# Reading a Nanobody Interface, One Replacement at a Time

The target is a SnoaL-like domain-containing protein from Cytophagales, and the binder is a nanobody of 121 residues. Every structure and every ranking here is computed, not measured, so whether any of these designs really binds is unknown. Numbering runs sequentially along each chain.

Target sequence: MTTQEVATQWAEYCRTGQMDKAQQELYSKDCVSLEMEGAQGFPQRVEGIEGIAEKGRQWEGMVEEFHGVEIEGPIVAGNHFTATMKMDITMKGQPRGIDEEIALYRVENGKIVSEQFFYAV

Starting design: QVQLVESGGGLVQAGGSLRLSCTASGYTKGLFLMAWYRQAPGKERELVAAISNLQDTLYADSVKGRFTISRDNTKNTVSLQMDSLKPEDTAVYYCNANKSFFPSNPEKNFWGQGTQVTVSS

Structure prediction before any mutation:
Amino acid sequence: MTTQEVATQWAEYCRTGQMDKAQQELYSKDCVSLEMEGAQGFPQRVEGIEGIAEKGRQWEGMVEEFHGVEIEGPIVAGNHFTATMKMDITMKGQPRGIDEEIALYRVENGKIVSEQFFYAV
Amino acid sequence: QVQLVESGGGLVQAGGSLRLSCTASGYTKGLFLMAWYRQAPGKERELVAAISNLQDTLYADSVKGRFTISRDNTKNTVSLQMDSLKPEDTAVYYCNANKSFFPSNPEKNFWGQGTQVTVSS
Repeated sequence: MTTQEVATQWAEYCRTGQMDKAQQELYSKDCVSLEMEGAQGFPQRVEGIEGIAEKGRQWEGMVEEFHGVEIEGPIVAGNHFTATMKMDITMKGQPRGIDEEIALYRVENGKIVSEQFFYAV
Repeated sequence: QVQLVESGGGLVQAGGSLRLSCTASGYTKGLFLMAWYRQAPGKERELVAAISNLQDTLYADSVKGRFTISRDNTKNTVSLQMDSLKPEDTAVYYCNANKSFFPSNPEKNFWGQGTQVTVSS
């Protein structure tokens, strides 16, 4: 798969809640997940697909109600692609709001080898 | 508690059409994804089509161009128009609904009882 093909399939999966398929089919098992310094609640670096899946489960456990996601992009450059993600969400103990981030992915040999997220801290 | 009721299955000749319908009832607040899965005898259950509350769609490659999923958020109904049916489409079709962005808390993932579709040669 080319980087464009990976990005396109990733966006289809993301928009339709198929993130388990995205991780299974598009991610390298050694993929690295990166959060911003100072981010609350998650390690700055997680290595490997099993740790990434666990991070997703921990995030899901903090959600009271998920109202939807809007994805803009993806935009592809070389072996990277990026997209914006707007999540309309009620976290446990918080009012409903929009969580907004940029996601950046690097692709090697047709697989996502890193994911990196950017948001206000 | 969400209940899903399917209708529209049956017997049809190859090349024919069927329309499946599914209505969600009960506590339907927060239904992000609605989908159709199918399971043929001796095979794994597989995704046929999915549609989000924002109308983003995903189709299995085997049904692209033949099947069309649609969703009415006001009535909490999802439909699957199945055209150009083939004997290989013979399966039990299940309605699915999910309130989560990530796979899956079983308490947020709901299944119908299924409806048989049989396509004769």

## How the starting design sits

All three binding loops of the nanobody touch the target. In CDR3, Phe101 fills a greasy patch made by the target's Cys14, Met19, Trp59, Phe66, Val69, Met85 and Met87. Its neighbour Phe102 lies against Met19, Gly56 and Trp59, while Ser100 and Lys108 both reach the target's Glu60. In CDR1, Phe32 covers Thr16, Gly17, Phe66, Gly68 and Val69, Leu33 rests on Thr16, and Lys29 forms a salt bridge with Glu65. CDR2 adds Asn53, which hydrogen-bonds to the backbone of His67, plus Asp56 against Arg15 and Leu58 against Tyr13, Thr16 and Gln18.

This is the first incumbent. Each round makes one or two replacements in the current incumbent and asks how the result ranks beside it.

## CDR3 beside Asp20 and Glu60

What happens in round one when Pro103Gly + Ser104Asp changes the tip of CDR3? The new design ranks better and becomes the incumbent. Pro103 makes only slight contact with the target's Asp20, and Gly103 does little more, adding a touch of Gly17. Ser104 has no steady partner, whereas Asp104 rests against Asp20. Next door, Phe102 gains a backbone-to-backbone hydrogen bond with Asp20, although Ser100 loses its bond to Glu60. Perhaps the flexible glycine lets the loop settle closer, but the two replacements are not separated.

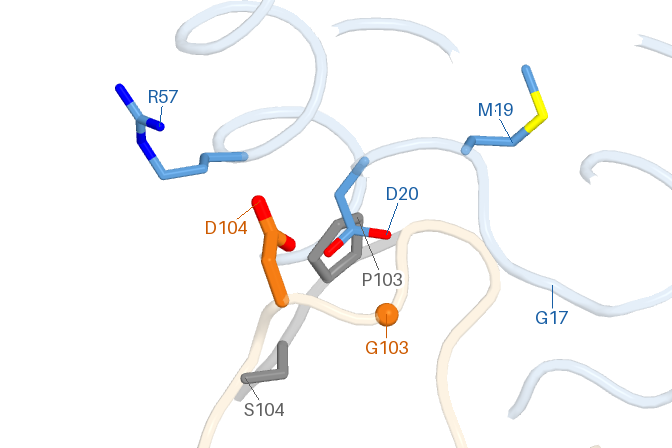
Close-up of Pro103Gly + Ser104Asp with the target's Gly17, Met19, Asp20 and Arg57; the old side chains are gray, the new ones orange and the target's residues blue. Throughout, dashed lines are the polar contacts of just the one model drawn; the description keeps to bonds found in a majority of the models.

How does the loop respond in round two to Ser100Asn + Lys108Val? Predicted affinity decreases sharply, and the incumbent stays. In the incumbent, Ser100 lies against the target's Glu60 and Lys108 forms a salt bridge with it. Neither new side chain can be placed with confidence. Valine carries no charge to answer Glu60, which probably contributes, though the asparagine may share the blame.

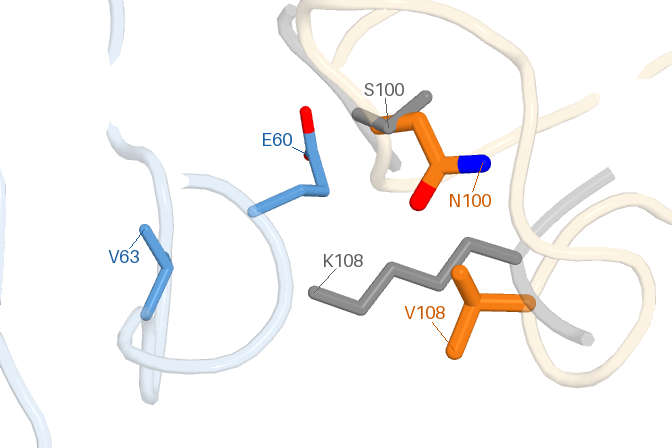
Close-up of Ser100Asn + Lys108Val with the target's Glu60 and Val63.

Can a smaller greasy side chain serve at position 102? Round three tries Phe102Val alone, and it ranks worse, so the incumbent is kept. Phe102 covers the target's Met19, Gly56 and Trp59 and shares a backbone hydrogen bond with Asp20. Val102 keeps Gly56 and Trp59 and touches Glu60, but it loses Met19 and the bond to Asp20. The likely reason is size: valine offers less surface than phenylalanine.

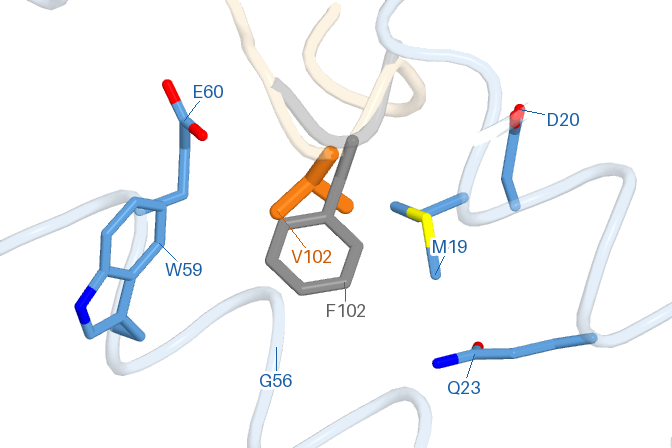
Close-up of Phe102Val with the target's Met19, Asp20, Gln23, Gly56, Trp59 and Glu60.

## The greasy patch around Phe66

What if CDR1 gives up an aromatic ring while CDR3 gains one? Round four pairs Phe32Ile + Lys99Trp. The predicted effect is strongly negative, and the incumbent stands. Phe32 covers the target's Thr16, Gly17, Phe66 and Gly68, while Lys99 only grazes Phe66. After the change, neither residue has a position the model trusts. Isoleucine lacks the flat ring of phenylalanine, which may matter here, but this pair cannot say which replacement does the harm.

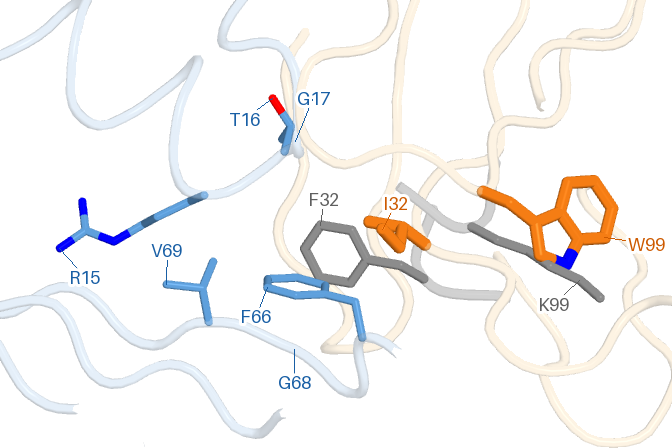
Close-up of Phe32Ile + Lys99Trp with the target's Arg15, Thr16, Gly17, Phe66, Gly68 and Val69.

Does the patch need an aromatic ring at position 101? Round five makes Leu58Met + Phe101Leu. The pair ranks better and is the new incumbent. Met58 keeps the contacts of Leu58 with the target's Glu12 and Tyr13. Leu101 holds on to Cys14, Met19 and Phe66, gives up Trp59, Val69 and Met87, and gains backbone-to-backbone hydrogen bonds with Gln18 and Met19. Ser100 also recovers its bond to Glu60. A plausible reading is that leucine is greasy enough for the patch, with the new bonds making up for lost surface, though credit cannot be divided between the two replacements.

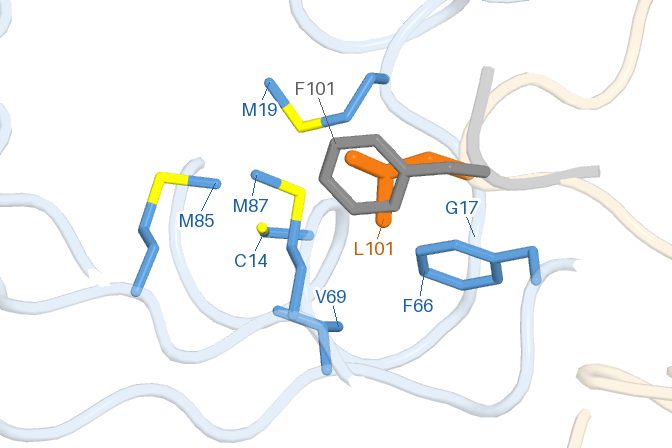
Close-up of Phe101Leu with the target's Cys14, Gly17, Met19, Phe66, Val69, Met85 and Met87.

## CDR1 and its partners

What does trimming one carbon from position 33 do? In round six, Leu33Val stands alone, and predicted affinity increases by a large margin. It becomes the incumbent. The direct contact hardly changes, since both side chains rest on the target's Thr16. The differences lie nearby: Tyr27 now hydrogen-bonds to Glu65, Leu54 reaches Glu70 and Met58 adds Thr16, while Gly30 loses a backbone bond to Glu65. The slimmer valine may let its neighbours settle better.

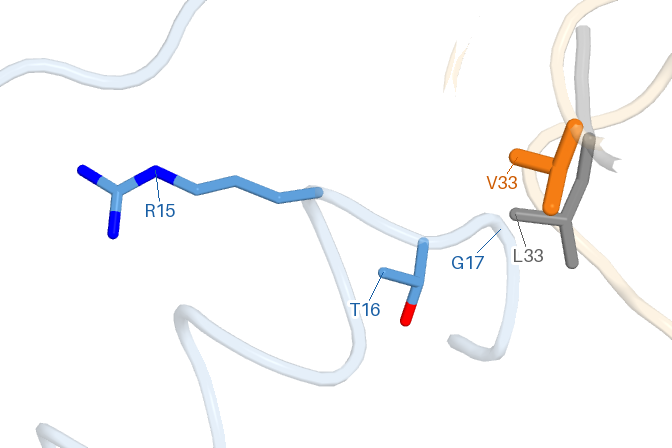
Close-up of Leu33Val with the target's Arg15, Thr16 and Gly17.

Would a greasy residue at 27 and an uncharged one at 104 suit the target? Round seven tests Tyr27Ile + Asp104Ser, which ranks far worse, leaving the incumbent in place. Tyr27 packs against the target's Glu65 and hydrogen-bonds to it; Ile27 has no steady contact. Ser104 does form hydrogen bonds to Asp20, and it removes a negative charge sitting close to that acid, yet the pair still falls. Isoleucine cannot offer Glu65 a side-chain hydrogen bond, a likely part of the cost.

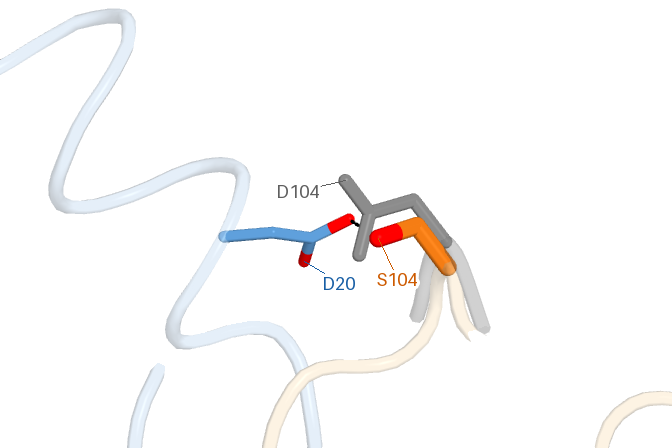
Close-up of Asp104Ser with the target's Asp20.

Is methionine at 58 essential, and can the glycine at 103 carry a side chain? Round eight makes Met58Leu + Gly103Ser. The predicted effect is neutral, so the incumbent remains. Leu58 keeps the target's Tyr13 and Thr16 but drops Glu12. Ser103 retains the backbone bonds to Gly17 and Asp20 and adds hydrogen bonds to Gln18 and Asp20. The extra bonds bring no predicted gain, perhaps because polar contacts at this edge count for little.

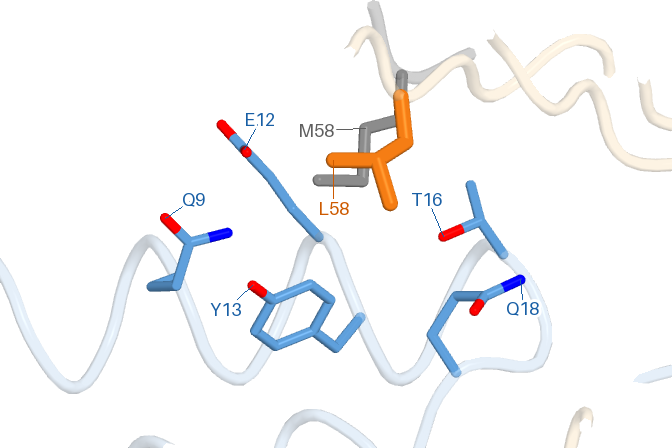
Close-up of Met58Leu with the target's Gln9, Glu12, Tyr13, Thr16 and Gln18.

How much rests on the ring at position 32? Round nine replaces it alone, Phe32Ala, and the design ranks far worse; the incumbent holds. Phe32 lies across the target's Gly17, Phe66, Gly68 and Val69, whereas Ala32 meets only Phe66 and His67. Tyr27 also loses its bond to Glu65, and Asp56 leaves Arg15. Alanine is probably too small to cover this surface.

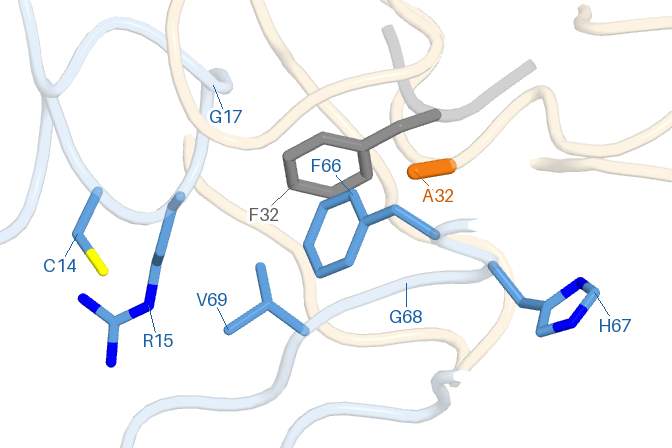
Close-up of Phe32Ala with the target's Cys14, Arg15, Gly17, Phe66, His67, Gly68 and Val69.

Can a proline in CDR1 and a tyrosine in the greasy patch do the job? Round ten tries Tyr27Pro + Leu101Tyr, and the answer is a negative predicted effect. The incumbent stays. Pro27 has no steady contact with the target. Tyr101 touches more of the patch than Leu101, adding Cys14 and Met87, but loses the backbone bonds with Gln18 and Met19. Ser100 and Asn98 lose hydrogen bonds too. Proline cannot replace tyrosine's side-chain bond to Glu65, which likely hurts, though tyrosine at 101 may also weigh against the pair.

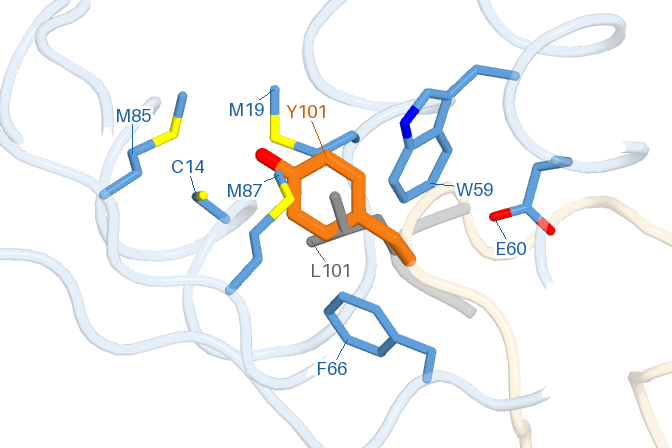
Close-up of Leu101Tyr with the target's Cys14, Met19, Trp59, Glu60, Phe66, Met85 and Met87.

## The rim at Arg15, and back to Asp20

Does Asp56 need its charge to face the target's Arg15? Round eleven makes Asp56Ser, and the design ranks about level, so the incumbent is unchanged. Ser56 still packs against Arg15, while Met58 drops Glu12 and Thr16. The acid's charge seems to matter little here, as no salt bridge with Arg15 is modelled in the first place.

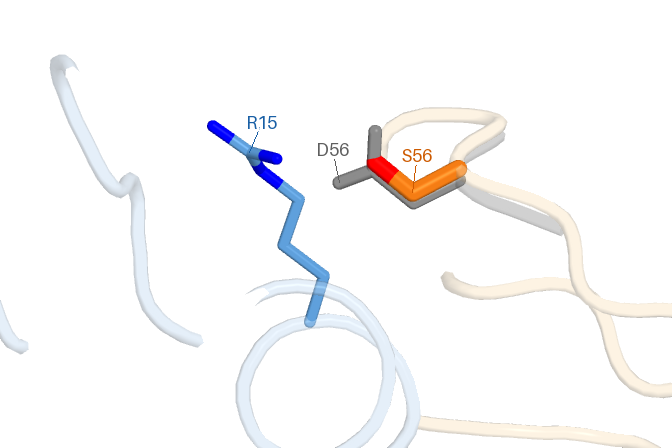
Close-up of Asp56Ser with the target's Arg15.

If a ring suits position 32, would a bigger one suit it more? Round twelve installs Phe32Trp, which ranks worse, and the incumbent keeps its place. Trp32 covers everything Phe32 does and adds the target's Arg15 and His67, but Tyr27 loses its hydrogen bond to Glu65. The bulkier ring may disturb its surroundings more than its added contacts repay.

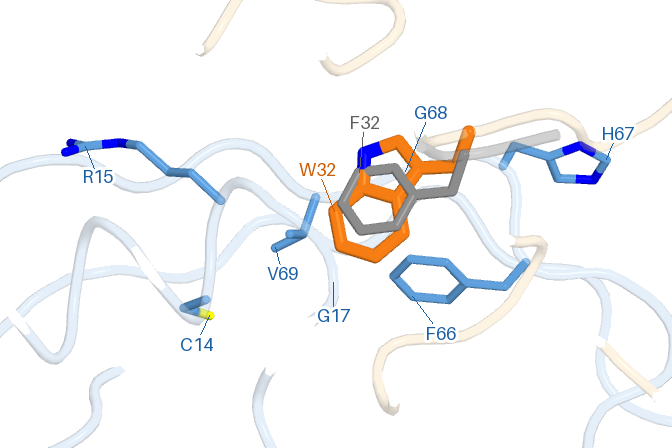
Close-up of Phe32Trp with the target's Cys14, Arg15, Gly17, Phe66, His67, Gly68 and Val69.

What if the acid at 104 alone is exchanged for a neutral residue? Round thirteen makes Asp104Thr. Predicted affinity decreases by a large margin, and the incumbent stays. Both residues rest on the target's Asp20, and threonine even removes the unfavourable pairing of like charges. The contacts do not explain this loss.

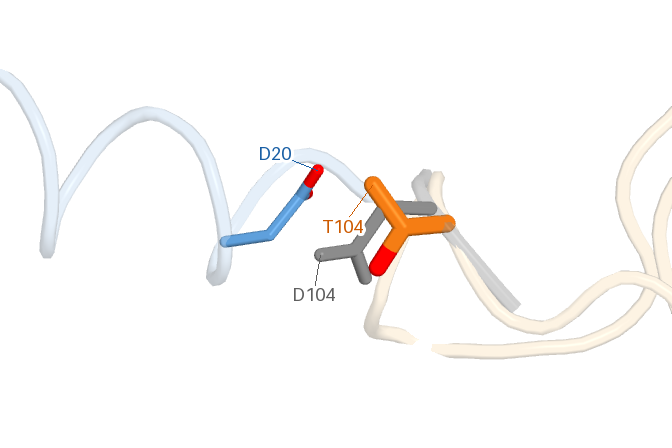
Close-up of Asp104Thr with the target's Asp20.

## Loop edges and the CDR1 core

What do the edges of CDR1 and CDR3 contribute? Round fourteen tests Lys29Ser + Asn98Leu, which ranks far worse; the incumbent is retained. The binder now sits differently on the target, so contacts are hard to compare one by one. Lys29 barely meets Glu65 beforehand, but Asn98 hydrogen-bonds to the backbone of Gly17. Leucine's side chain cannot make such a bond, which may help explain the shift.

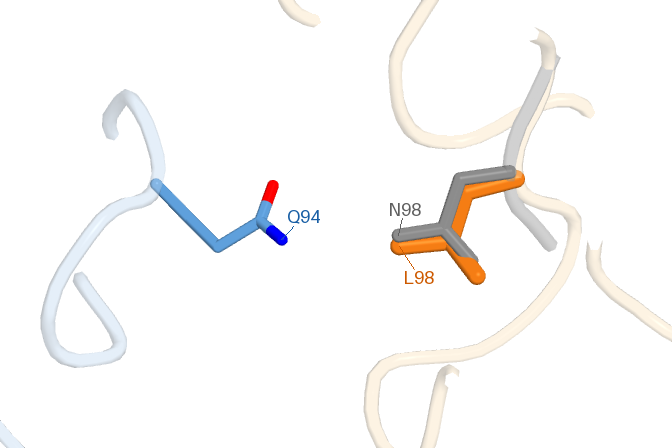
Close-up of Asn98Leu with the target's Gln94, the old binder laid onto the new pose.

Can added polar groups strengthen CDR2 and position 102? Round fifteen combines Ser52Gln + Phe102Tyr, and the predicted effect is strongly negative. The incumbent survives. Gln52 gains hydrogen bonds to the backbone of the target's Arg15 and Val69, and Tyr102 keeps every contact of Phe102 while adding Gly56. Elsewhere, Tyr27 loses Glu65, Phe32 loses Gly17 and Leu54 loses Glu70. Perhaps the larger, more polar side chains unsettle their neighbours, but the pair does not show which one is responsible.

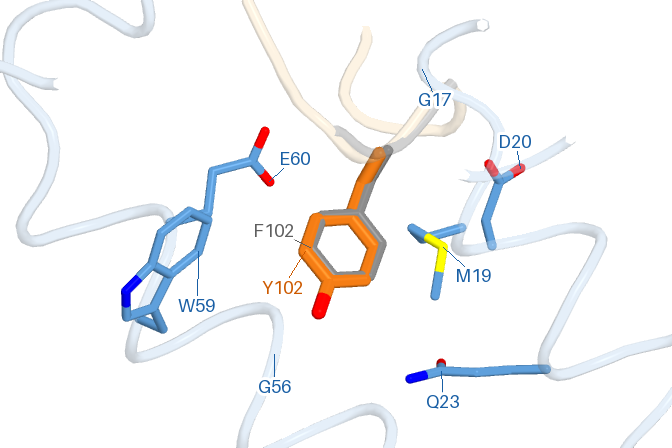
Close-up of Phe102Tyr with the target's Gly17, Met19, Asp20, Gln23, Gly56, Trp59 and Glu60.

Will the core of CDR1 accept a small greasy residue beside a polar one? Round sixteen makes Phe32Val + Val33Gln. It ranks far worse, and the incumbent stands. Val32 meets only the target's Phe66 and His67, losing Gly17, Gly68 and Val69. Gln33 still rests on Thr16, but Tyr27 loses its bond to Glu65. Valine's smaller surface at 32 is a likely cause, with glutamine's share unknown.

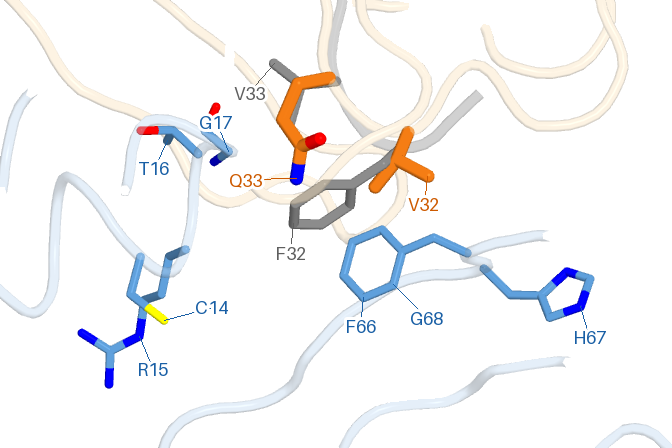
Close-up of Phe32Val + Val33Gln with the target's Cys14, Arg15, Thr16, Gly17, Phe66, His67 and Gly68.

## The design that leads

The overall best is the design from round six, which carries Leu33Val on top of Pro103Gly + Ser104Asp and Leu58Met + Phe101Leu. It ranks far better than the starting design, and its predicted interface is confident.

Final design: QVQLVESGGGLVQAGGSLRLSCTASGYTKGLFVMAWYRQAPGKERELVAAISNLQDTMYADSVKGRFTISRDNTKNTVSLQMDSLKPEDTAVYYCNANKSLFGDNPEKNFWGQGTQVTVSS

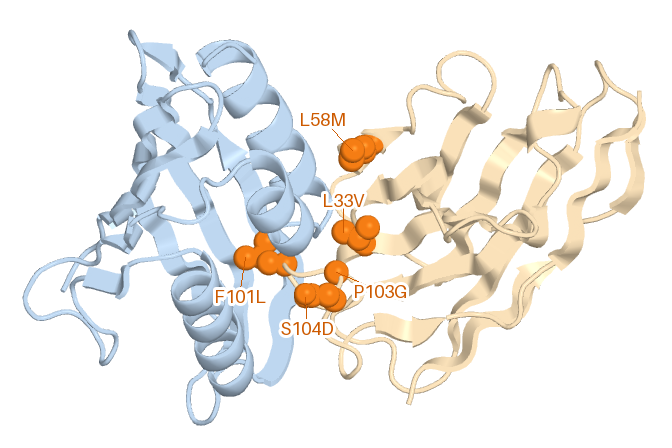
The whole final complex, with the target pale blue, the binder pale orange and the side chains that differ from the start shown as orange spheres.

## What this target wants from a binder

The predictions favor phenylalanine at position 32, against the target's Gly17, Phe66, Gly68 and Val69. Alanine and tryptophan each rank worse alone, so avoid both too little bulk and too much. Beside it, valine at 33 is the clearest single gain.

In CDR3, the patch around Met19 and Phe66 wants a greasy side chain at 101. Leucine appears in the best design, though its benefit is never isolated. Position 102 favors phenylalanine over valine; tyrosine is tested only in a losing pair. Keep aspartate at 104, even though its benefit beside Asp20 is unexplained.

Polar partners matter at the edges. Tyr27 facing Glu65, Asn98 facing Gly17, and Ser100 with Lys108 near Glu60 all look worth keeping, but their replacements are tested only in pairs. Positions 56 and 58 appear more forgiving: serine serves about as well as aspartate at 56, and leucine at 58 is tolerated alongside serine at 103. Above all, do not judge a replacement by its own new contacts alone, because several that gain them still rank worse.